Antibody Fv Design Against a Bacterial DUF2442 Domain-Containing Protein

Target, a DUF2442 domain-containing protein: MLHLIDAKYVSDYRIWVSFDDGSDGVVNLSNLLKGPIFEPLKEFDQFKAFTVDPELETVVWSNGADLAPEFLKAHLEPNH

Starting Fv, with VH and VL each numbered sequentially: VH: QVQLQQPGAELVKPGASVKLSCKASGYSVKTKAIHWVKQRPGHGLEWIGEILIKYGFTNYNEKIQKKATLTADKSSSTAFMQLSSLTSEDSAVYYCARTEGRRVLDVWGAGTTVTVSS VL: DILLTQSPAILSVSPGERVSFSCRASQSLKLFLHWYQQRTNGSPRLLIKYIKTLESGIPSRFSGSGSGTDFTLSINSVESEDIANYYCQQSLGFSTTFGSGTKLEIK

Predicted structure:
């Protein structure tokens, strides 16, 4: 079971995430904020207002939107 | 033993800049951000910002006037904070602290006392 | 920004007494409220994370409670080494903030 340890805002619609399997990286969410619950997150002040919920162990926004750790890991930007 | 090493004091003149260091040891710094916190004499704690040493990603307190620029040197596991255009209001102790994640600050440096004196 | 209000500014108690520190938030914090101790001339020290989880190495006389916007740090029997300032911290917002602090004095 994959869990998120931490997440931080980077820039634009990019966040950094780290996982309990020791991996980490950046996810660009600019084309992934689709659907009614994600549309408000296109406003940067709302997008930046996320936490890593200590019980769910994933990213949660103030409006209740969340993204699964497996989804985030599948969308990590390639290493350079 | 997890440690954050900071120099003890800096005496600087108004209008100058100073670069404060925070050297991390005893743990892997890559995914644990370093935070900076200001404390003026007789006052509480004010968060300045954070830096993730591995990538140099920074987030700053949006509610205060920006005085600080955070940088890092991954090879030396050292975070830096440059304070510019110093005034007497910048005289304070500046702490660095490590987060265990989610901005819980579990390890703190001893702080650097910055004195801005004409 | 999320405002944290600590009261009172100063608590004065005798050794062995129970003391409680209040922290109120301008909005609900869920679990994102933490407590720190700072002795005179010392660095802050994490006491309690996520409202009530005692950090390793912190004496069991310290405890935390509360929910929503109202939070309490308690010391069930004050000792002389507990003379310090106590700060709450919220980690819910984009910018983390600290309360103004409560100073604990003996007498």
């Amino acid at each position: 079971m994959l869990h998120l340890i931490d997440a931080k805002y980077v820039s634009d619609y990019r966040i950094w995430v780290s996982f309990d399997d020791g991996s980490d990286g950046v996810v660009n969410l600019s084309n992934l904020l689709k659907g009614p619950i994600f549309e408000p997150l296109k406003e940067f002040d709302q997008f930046k207002a996320f936490t890593v919920d200590p019980e769910l162990e994933t990213v949660v926004w103030s409006n209740g939107a969340d993204l699964a750790p497996e989804f985030l890991k599948a969308h990590l930007e390639p290493n350079h | 033993q997890v440690q954050l090493q900071q120099p003890g004091a800096e005496l600087v003149k108004p209008g100058a800049s100073v670069k404060l260091s925070c050297k991390a040891s005893g743990y892997s710094v890559k995914t644990k951000a370093i935070h900076w916190v200001k404390q003026r004499p007789g006052h509480g704690l004010e968060w300045i910002g954070e830096i993730l040493i591995k990538y140099g990603f920074t987030n700053y307190n949006e509610k205060i006037q920006k005085k600080a620029t955070l940088t890092a040197d991954k090879s030396s596991s050292t975070a830096f904070m440059q304070l510019s255009s110093l005034t007497s209001e910048d005289s304070a102790v500046y702490y660095c602290a490590r987060t265990e994640g989610r901005r819980v600050l579990d390890v703190w440096g001893a702080g650097t006392t910055v004195t801005v004196s004409s | 920004d999320i405002l944290l209000t600590q009261s009172p500014a100063i608590l004065s108690v005798s050794p062995g007494e129970r003391v409680s520190f209040s922290c109120r938030a301008s909005q609900s914090l869920k679990l994102f409220l933490h407590w720190y101790q700072q002795r005179t001339n010392g660095s802050p020290r994490l006491l309690i994370k996520y409202i009530k989880t005692l950090e390793s190495g912190i004496p069991s006389r310290f405890s935390g409670s509360g929910s929503g916007t109202d939070f309490t740090l308690s010391i069930n029997s004050v000792e002389s080494e507990d003379i310090a300032n106590y700060y709450c911290q919220q980690s819910l917002g984009f910018s983390t903030t600290f309360g103004s602090g409560t100073k604990l004095e003996i007498k």

All structures here, and every rise or fall in score, are computed predictions rather than measurements.

1. Problem: How does VH G101R/VL F94L compare with the starting design, our first reference? Solution: It scores far below. In the reference, VH G101 in CDR-H3 grazes target D6, and VL F94 in CDR-L3 rests on target Y9 and K48. The variant has no reliable pose, so contacts cannot show whether the bulky arginine or the lost ring matters more.

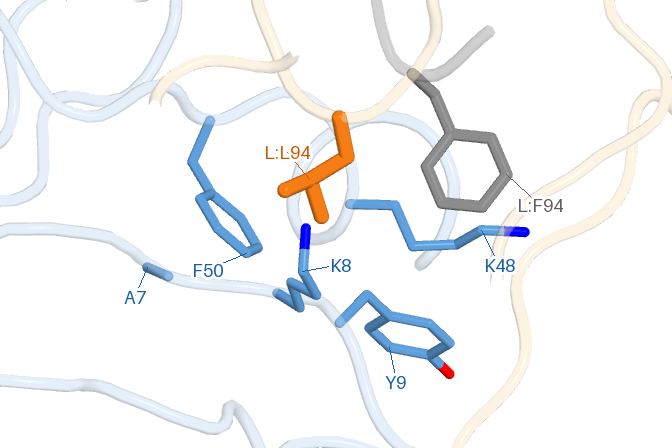
VL F94L overlaid on the earlier pose near target K8, Y9 and K48, with the old side chain gray, the new one orange and target residues blue. The close-ups each come from a single predicted structure, whose polar contacts are dashed; a bond that most other predictions lack is treated as absent in the text.

2. Problem: What follows from VH Y55K/F57I with VL K30I/F94Y? Solution: This variant also scores far below the reference, and its placement is uncertain. The changes remove the CDR-H2 rings that cover target W16, the hydrogen bond from VH Y55 to target D24, and the salt bridge from VL K30 to target D53. Any of these losses, or the hydroxyl added at VL 94, could contribute.

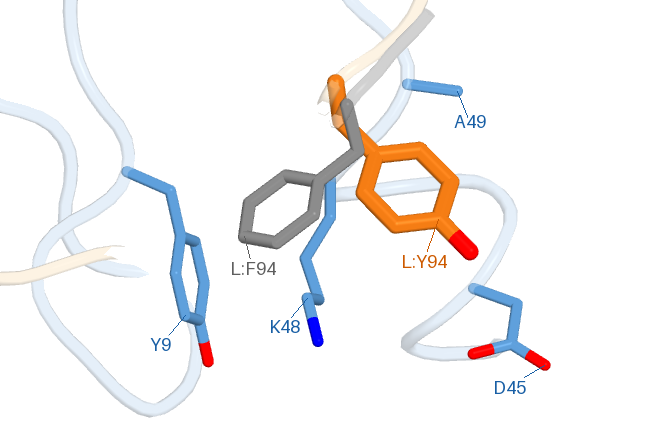
VL F94Y overlaid on the earlier pose beside target Y9, D45, K48 and A49.

3. Problem: Where does VH G101S/R102Q with VL F94L/S95P land? Solution: It scores above the reference and replaces it, so these changes carry forward. VH S101 hydrogen-bonds to the target I5 backbone and packs against I5 and D6. VH Q102 gives up arginine's bonds to the target L4 and I5 backbone but keeps the main-chain bond to D6. It adds bonds to D6 and the A7 and V52 backbone, and packs on T51 as well as V52. Compact polar groups plausibly suit these exposed backbone atoms. VL L94 lies against target K48 and A49, leaving Y9, while VL P95 makes no lasting contact. No single change can be credited.

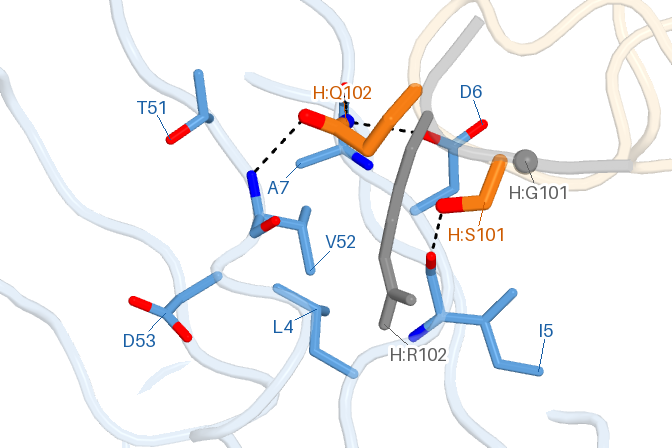
VH R102Q/G101S among target I5, D6, A7, T51 and V52.

4. Problem: How does VH Q102W/VL F32Y fare? Solution: The pair scores far below the new reference, with no dependable pose. VL F32 in CDR-L1 lies on target T51 and P54, and tyrosine retains its ring. Tryptophan is the more drastic change, since it cannot reproduce glutamine's amide bonding around target D6, A7 and V52, but this step cannot separate the two.

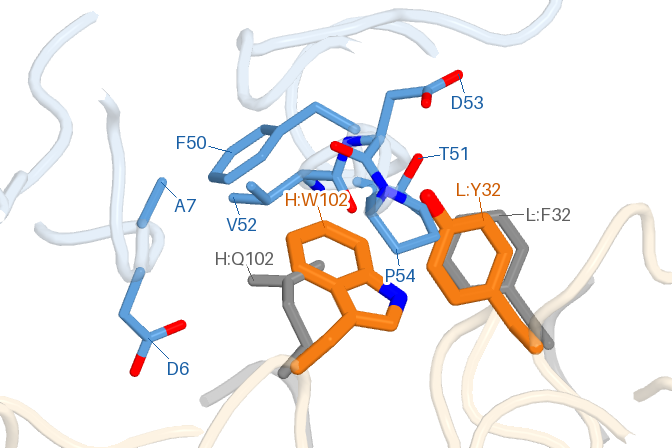
VH Q102W/VL F32Y overlaid on the earlier pose near target D6, T51, V52 and P54.

5. Problem: What does VL Y50F/S91N/L92Q/L94H do? Solution: The design scores far below the reference. VL Y50 had packed against target P54, L94 against target K48 and A49, and S91 and L92 had brushed target T51. None of the replacements holds a contact. The Fv shifts, and VH T31 leaves target W16 and D24 as VH K32 forms a salt bridge with D24. Changes in VL can apparently unsettle VH too.

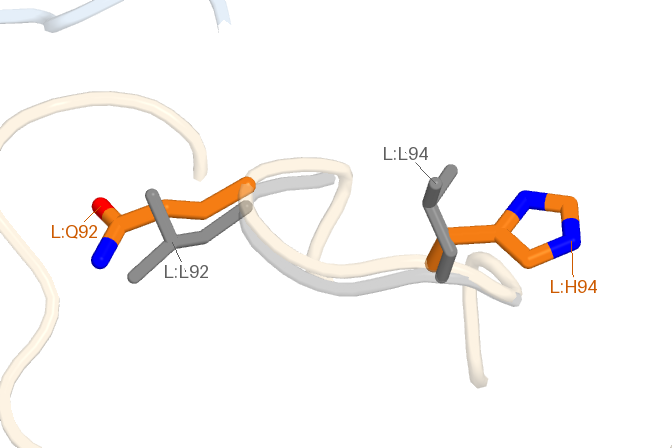
VL L94H/L92Q with the old binder overlaid on the new pose and no target residue near enough to draw.

6. Problem: What happens with VH Y55R/VL Y50R? Solution: The result scores far below the reference and cannot be placed reliably. The tyrosines had rested on target W16 and P54, respectively. Arginine could in principle pair with target D24, as VH Y55 does through a hydrogen bond, but flexible charged chains may cover those target rings poorly.

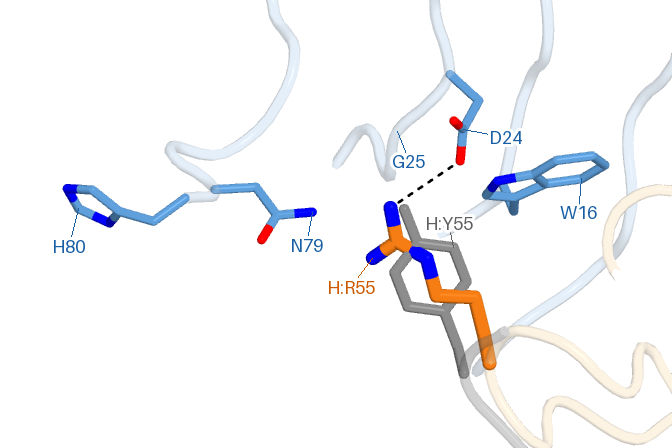
VH Y55R near target W16, D24 and G25.

7. Problem: How does VH Q102W/VL L31M compare? Solution: It scores far below the reference, again without a trustworthy pose. VL L31 touches target P54 and E55, and methionine is a similarly hydrophobic substitute. Suspicion falls on the tryptophan shared with step 4.

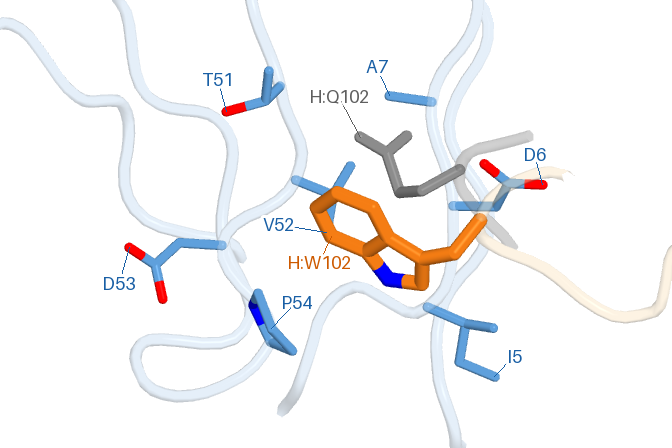
VH Q102W near target D6, A7, T51 and V52.

8. Problem: What comes of VH E100Q/Q102W? Solution: This combination scores far below the reference. VH E100 only skims target I5 and D6, and neutralizing it might ease repulsion from that aspartate. No clear pose emerges to show such a benefit, and the amide at VH 102 is again missing.

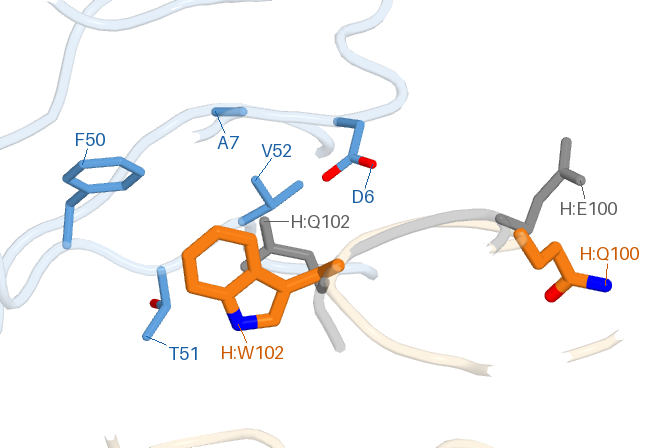
VH Q102W/E100Q near target D6, A7, T51 and V52.

9. Problem: Where does VH T31G/Q102W stand? Solution: It scores far below the reference, with its docking unresolved. Glycine removes the CDR-H1 side chain that fits against target W16 and D24, a possible cost on top of the lost VH Q102 bonds.

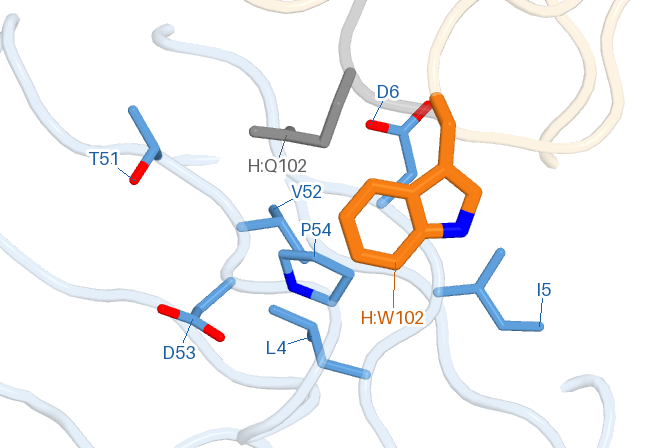
VH Q102W beside target I5, D6, T51 and V52.

10. Problem: What is the effect of VH T31P/E50S/F57L with VL Y50I? Solution: The variant scores far below the reference and docks differently. VH S50 loses glutamate's salt bridge to target K8. VH L57 touches target W16 alone, where phenylalanine also reached V10 and V26. VH P31 leaves target W16 and D24 and just grazes H80, while VL I50 loses target P54. Together these losses probably leave too little to hold the original pose.

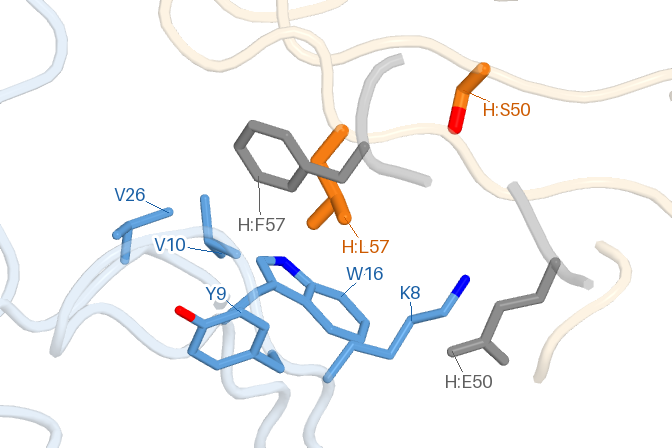
VH F57L/E50S near target K8, V10, W16 and V26.

11. Problem: How does VH A33I/Q102W perform? Solution: It scores far below the reference, in a shifted pose. VH 33 in CDR-H1 trades target K8 for W16, while VH T31 and F57 lose W16 and VH N59 loses its bond to the target Y9 backbone. VH W102 still packs on target T51 and V52 and bonds to I5 and D6, but lacks glutamine's bonds to the A7 and V52 backbone. Though never tested alone, tryptophan here accompanies a large drop with every partner.

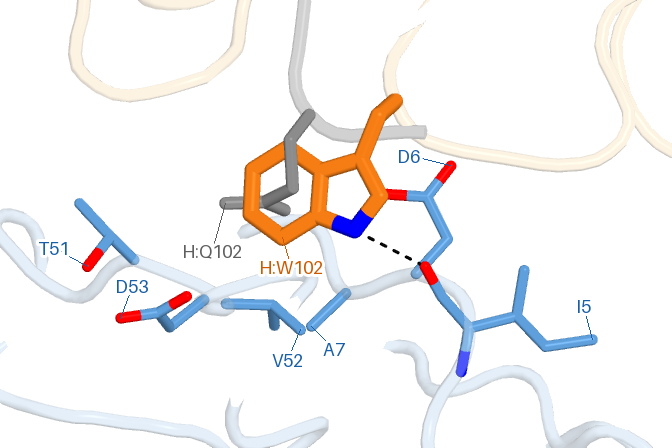
VH Q102W among target I5, D6, T51 and V52.

12. Problem: What do VH L52F/Y55R/Q102Y and VL K30F produce? Solution: Together they score far below the reference, with no settled pose. VH L52 and Y55 both lie against target W16, whereas VL K30 now only brushes target D53 and V60. Another ring at VH 102 and another arginine at VH 55 echo earlier drops, but the cause cannot be isolated.

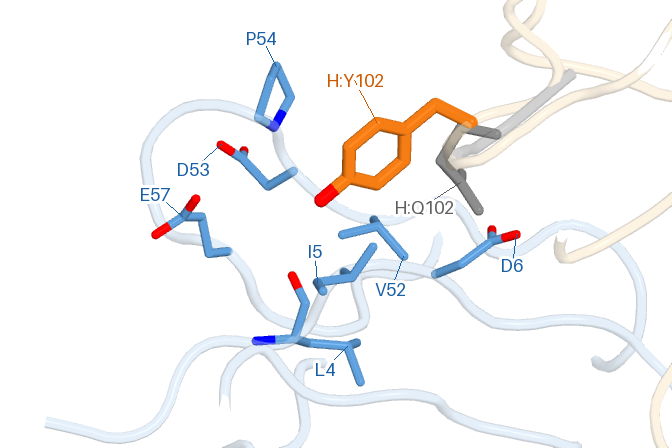
VH Q102Y overlaid on the earlier pose near target I5, D6 and V52.

13. Problem: How does VL L31M/F32Y turn out? Solution: The pair scores above the reference and is carried forward in its place. VL Y32 keeps the packing on target T51 and P54, extends it to V52, and hydrogen-bonds to T51 and the V52 backbone. Its hydroxyl likely finds partners that phenylalanine could not use. VL M31 retains target P54 but releases E55. There are apparent costs: VH S101 and Q102 stop packing on target I5 and V52, respectively, and VH R103 approaches the like-charged target K8. The changes share the credit, and their presence in steps 4 and 7 further implicates VH Q102W there.

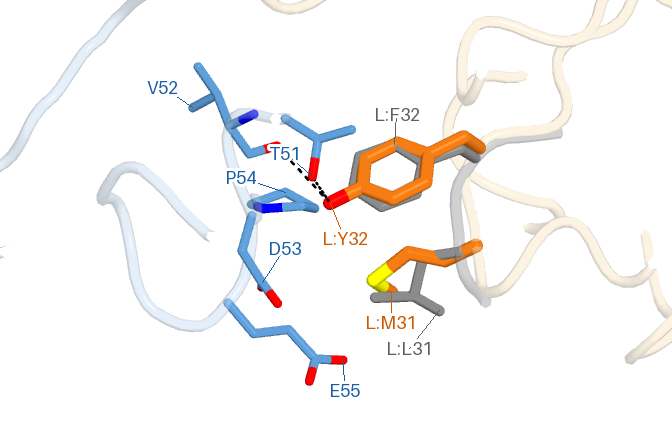
VL F32Y/L31M beside target T51, V52, P54 and E55.

14. Problem: What results from VH A33V/F57M with VL Y32Q/Y50N? Solution: The design scores far below the new reference. VL Q32 loses tyrosine's hydrogen bonds and hardly reaches target P54, and VL N50 loses P54 altogether, suggesting that small amides cannot stand in for these rings. VH M57 keeps target V10 but exchanges W16 and V26 for Y9. VH V33 adds target W16 to its K8 contact, yet VH T31 comes off W16, as in step 11.

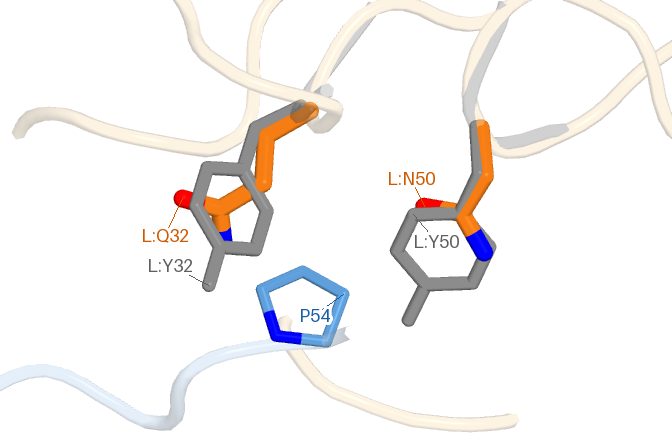
VL Y32Q/Y50N near target P54, with the old binder overlaid on the new pose.

15. Problem: How does VH L52N/S101W measure up? Solution: It scores far below the reference, and no convincing pose is found. Asparagine puts a polar group where leucine packed on target W16. Tryptophan removes the serine hydroxyl by the target I5 backbone and may crowd that strand. Either could be responsible.

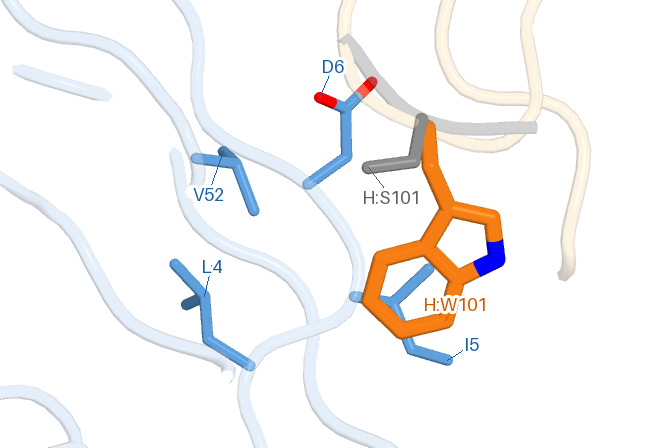
VH S101W overlaid on the earlier pose near target L4, I5 and D6.

16. Problem: What does VH K30L/A33P/S101R/Q102P bring? Solution: This variant scores far below the reference. VH R101 swaps the bond to target I5 for a salt bridge with target E57. VH P102, lacking both a backbone NH and a side-chain amide, packs on target D6 and V52 without hydrogen bonds. VH P33 only grazes target K8 and D6, and the VH E50 salt bridge to K8 disappears, though VH N59 now bonds to that lysine. VH 30 has no stable contact either way. The new polar pairings seem unable to offset those lost.

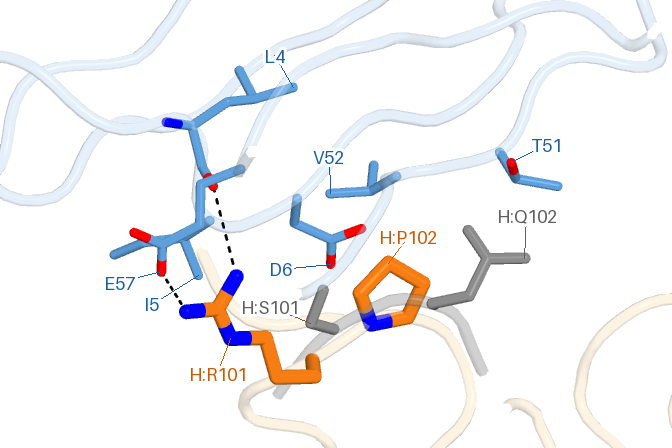
VH Q102P/S101R near target I5, D6, V52 and E57.

17. Problem: Where does VH Y55F/S101G leave the design? Solution: It scores far below the reference. Each change removes a hydroxyl. VH F55 stays on target W16 and touches G25 but loses the bond to D24, while VH G101 loses the bond to target I5. VH T31 and F57 also slip off target W16, and VH Q102 loses its bond to the target V52 backbone. The hydroxyls may help hold the loops in register, though their separate effects are unknown.

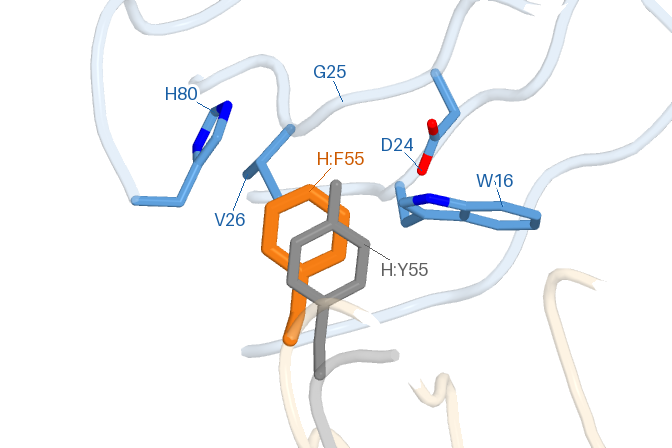
VH Y55F beside target W16, D24, G25 and V26.

The best design is the reference from step 13, carrying VH G101S/R102Q and VL L31M/F32Y/F94L/S95P. It scores far above the start, and its interface is predicted with confidence.

Final sequence: VH: QVQLQQPGAELVKPGASVKLSCKASGYSVKTKAIHWVKQRPGHGLEWIGEILIKYGFTNYNEKIQKKATLTADKSSSTAFMQLSSLTSEDSAVYYCARTESQRVLDVWGAGTTVTVSS VL: DILLTQSPAILSVSPGERVSFSCRASQSLKMYLHWYQQRTNGSPRLLIKYIKTLESGIPSRFSGSGSGTDFTLSINSVESEDIANYYCQQSLGLPTTFGSGTKLEIK

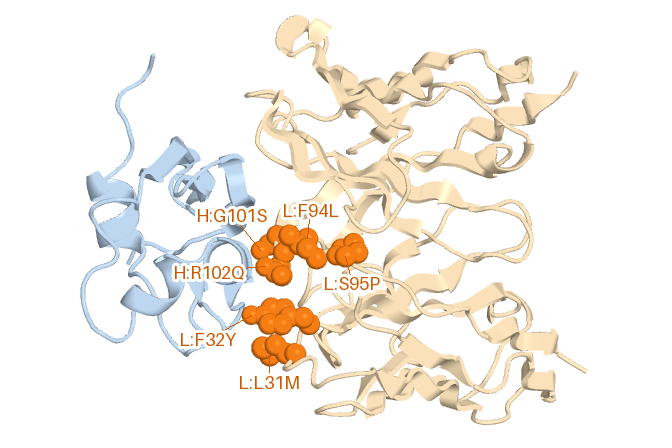
The final complex, with the target pale blue, the binder pale orange and side chains that differ from the start as orange spheres.

For this target, the predictions favor hydrophobic cover over W16, V10 and V26, supplied by VH L52, Y55 and F57, with T31 alongside. Polar partners surround that patch: VH K54 and the Y55 hydroxyl for target D24, VH E50 for target K8, and VH N59 for the target Y9 backbone. At target I5, D6 and V52, they favor compact hydrogen-bonding side chains, serine at VH 101 and glutamine at VH 102. Around target T51, V52 and P54, they favor tyrosines at VL 32 and 50, with methionine at VL 31.

They disfavor designs with rings at VH 102, bulky residues at VH 101, anything replacing alanine at VH 33 among the residues tried, or substitutions for the aromatics at VH 55, VH 57 and VL 50. Because every step combines changes, these preferences are inferences from combinations.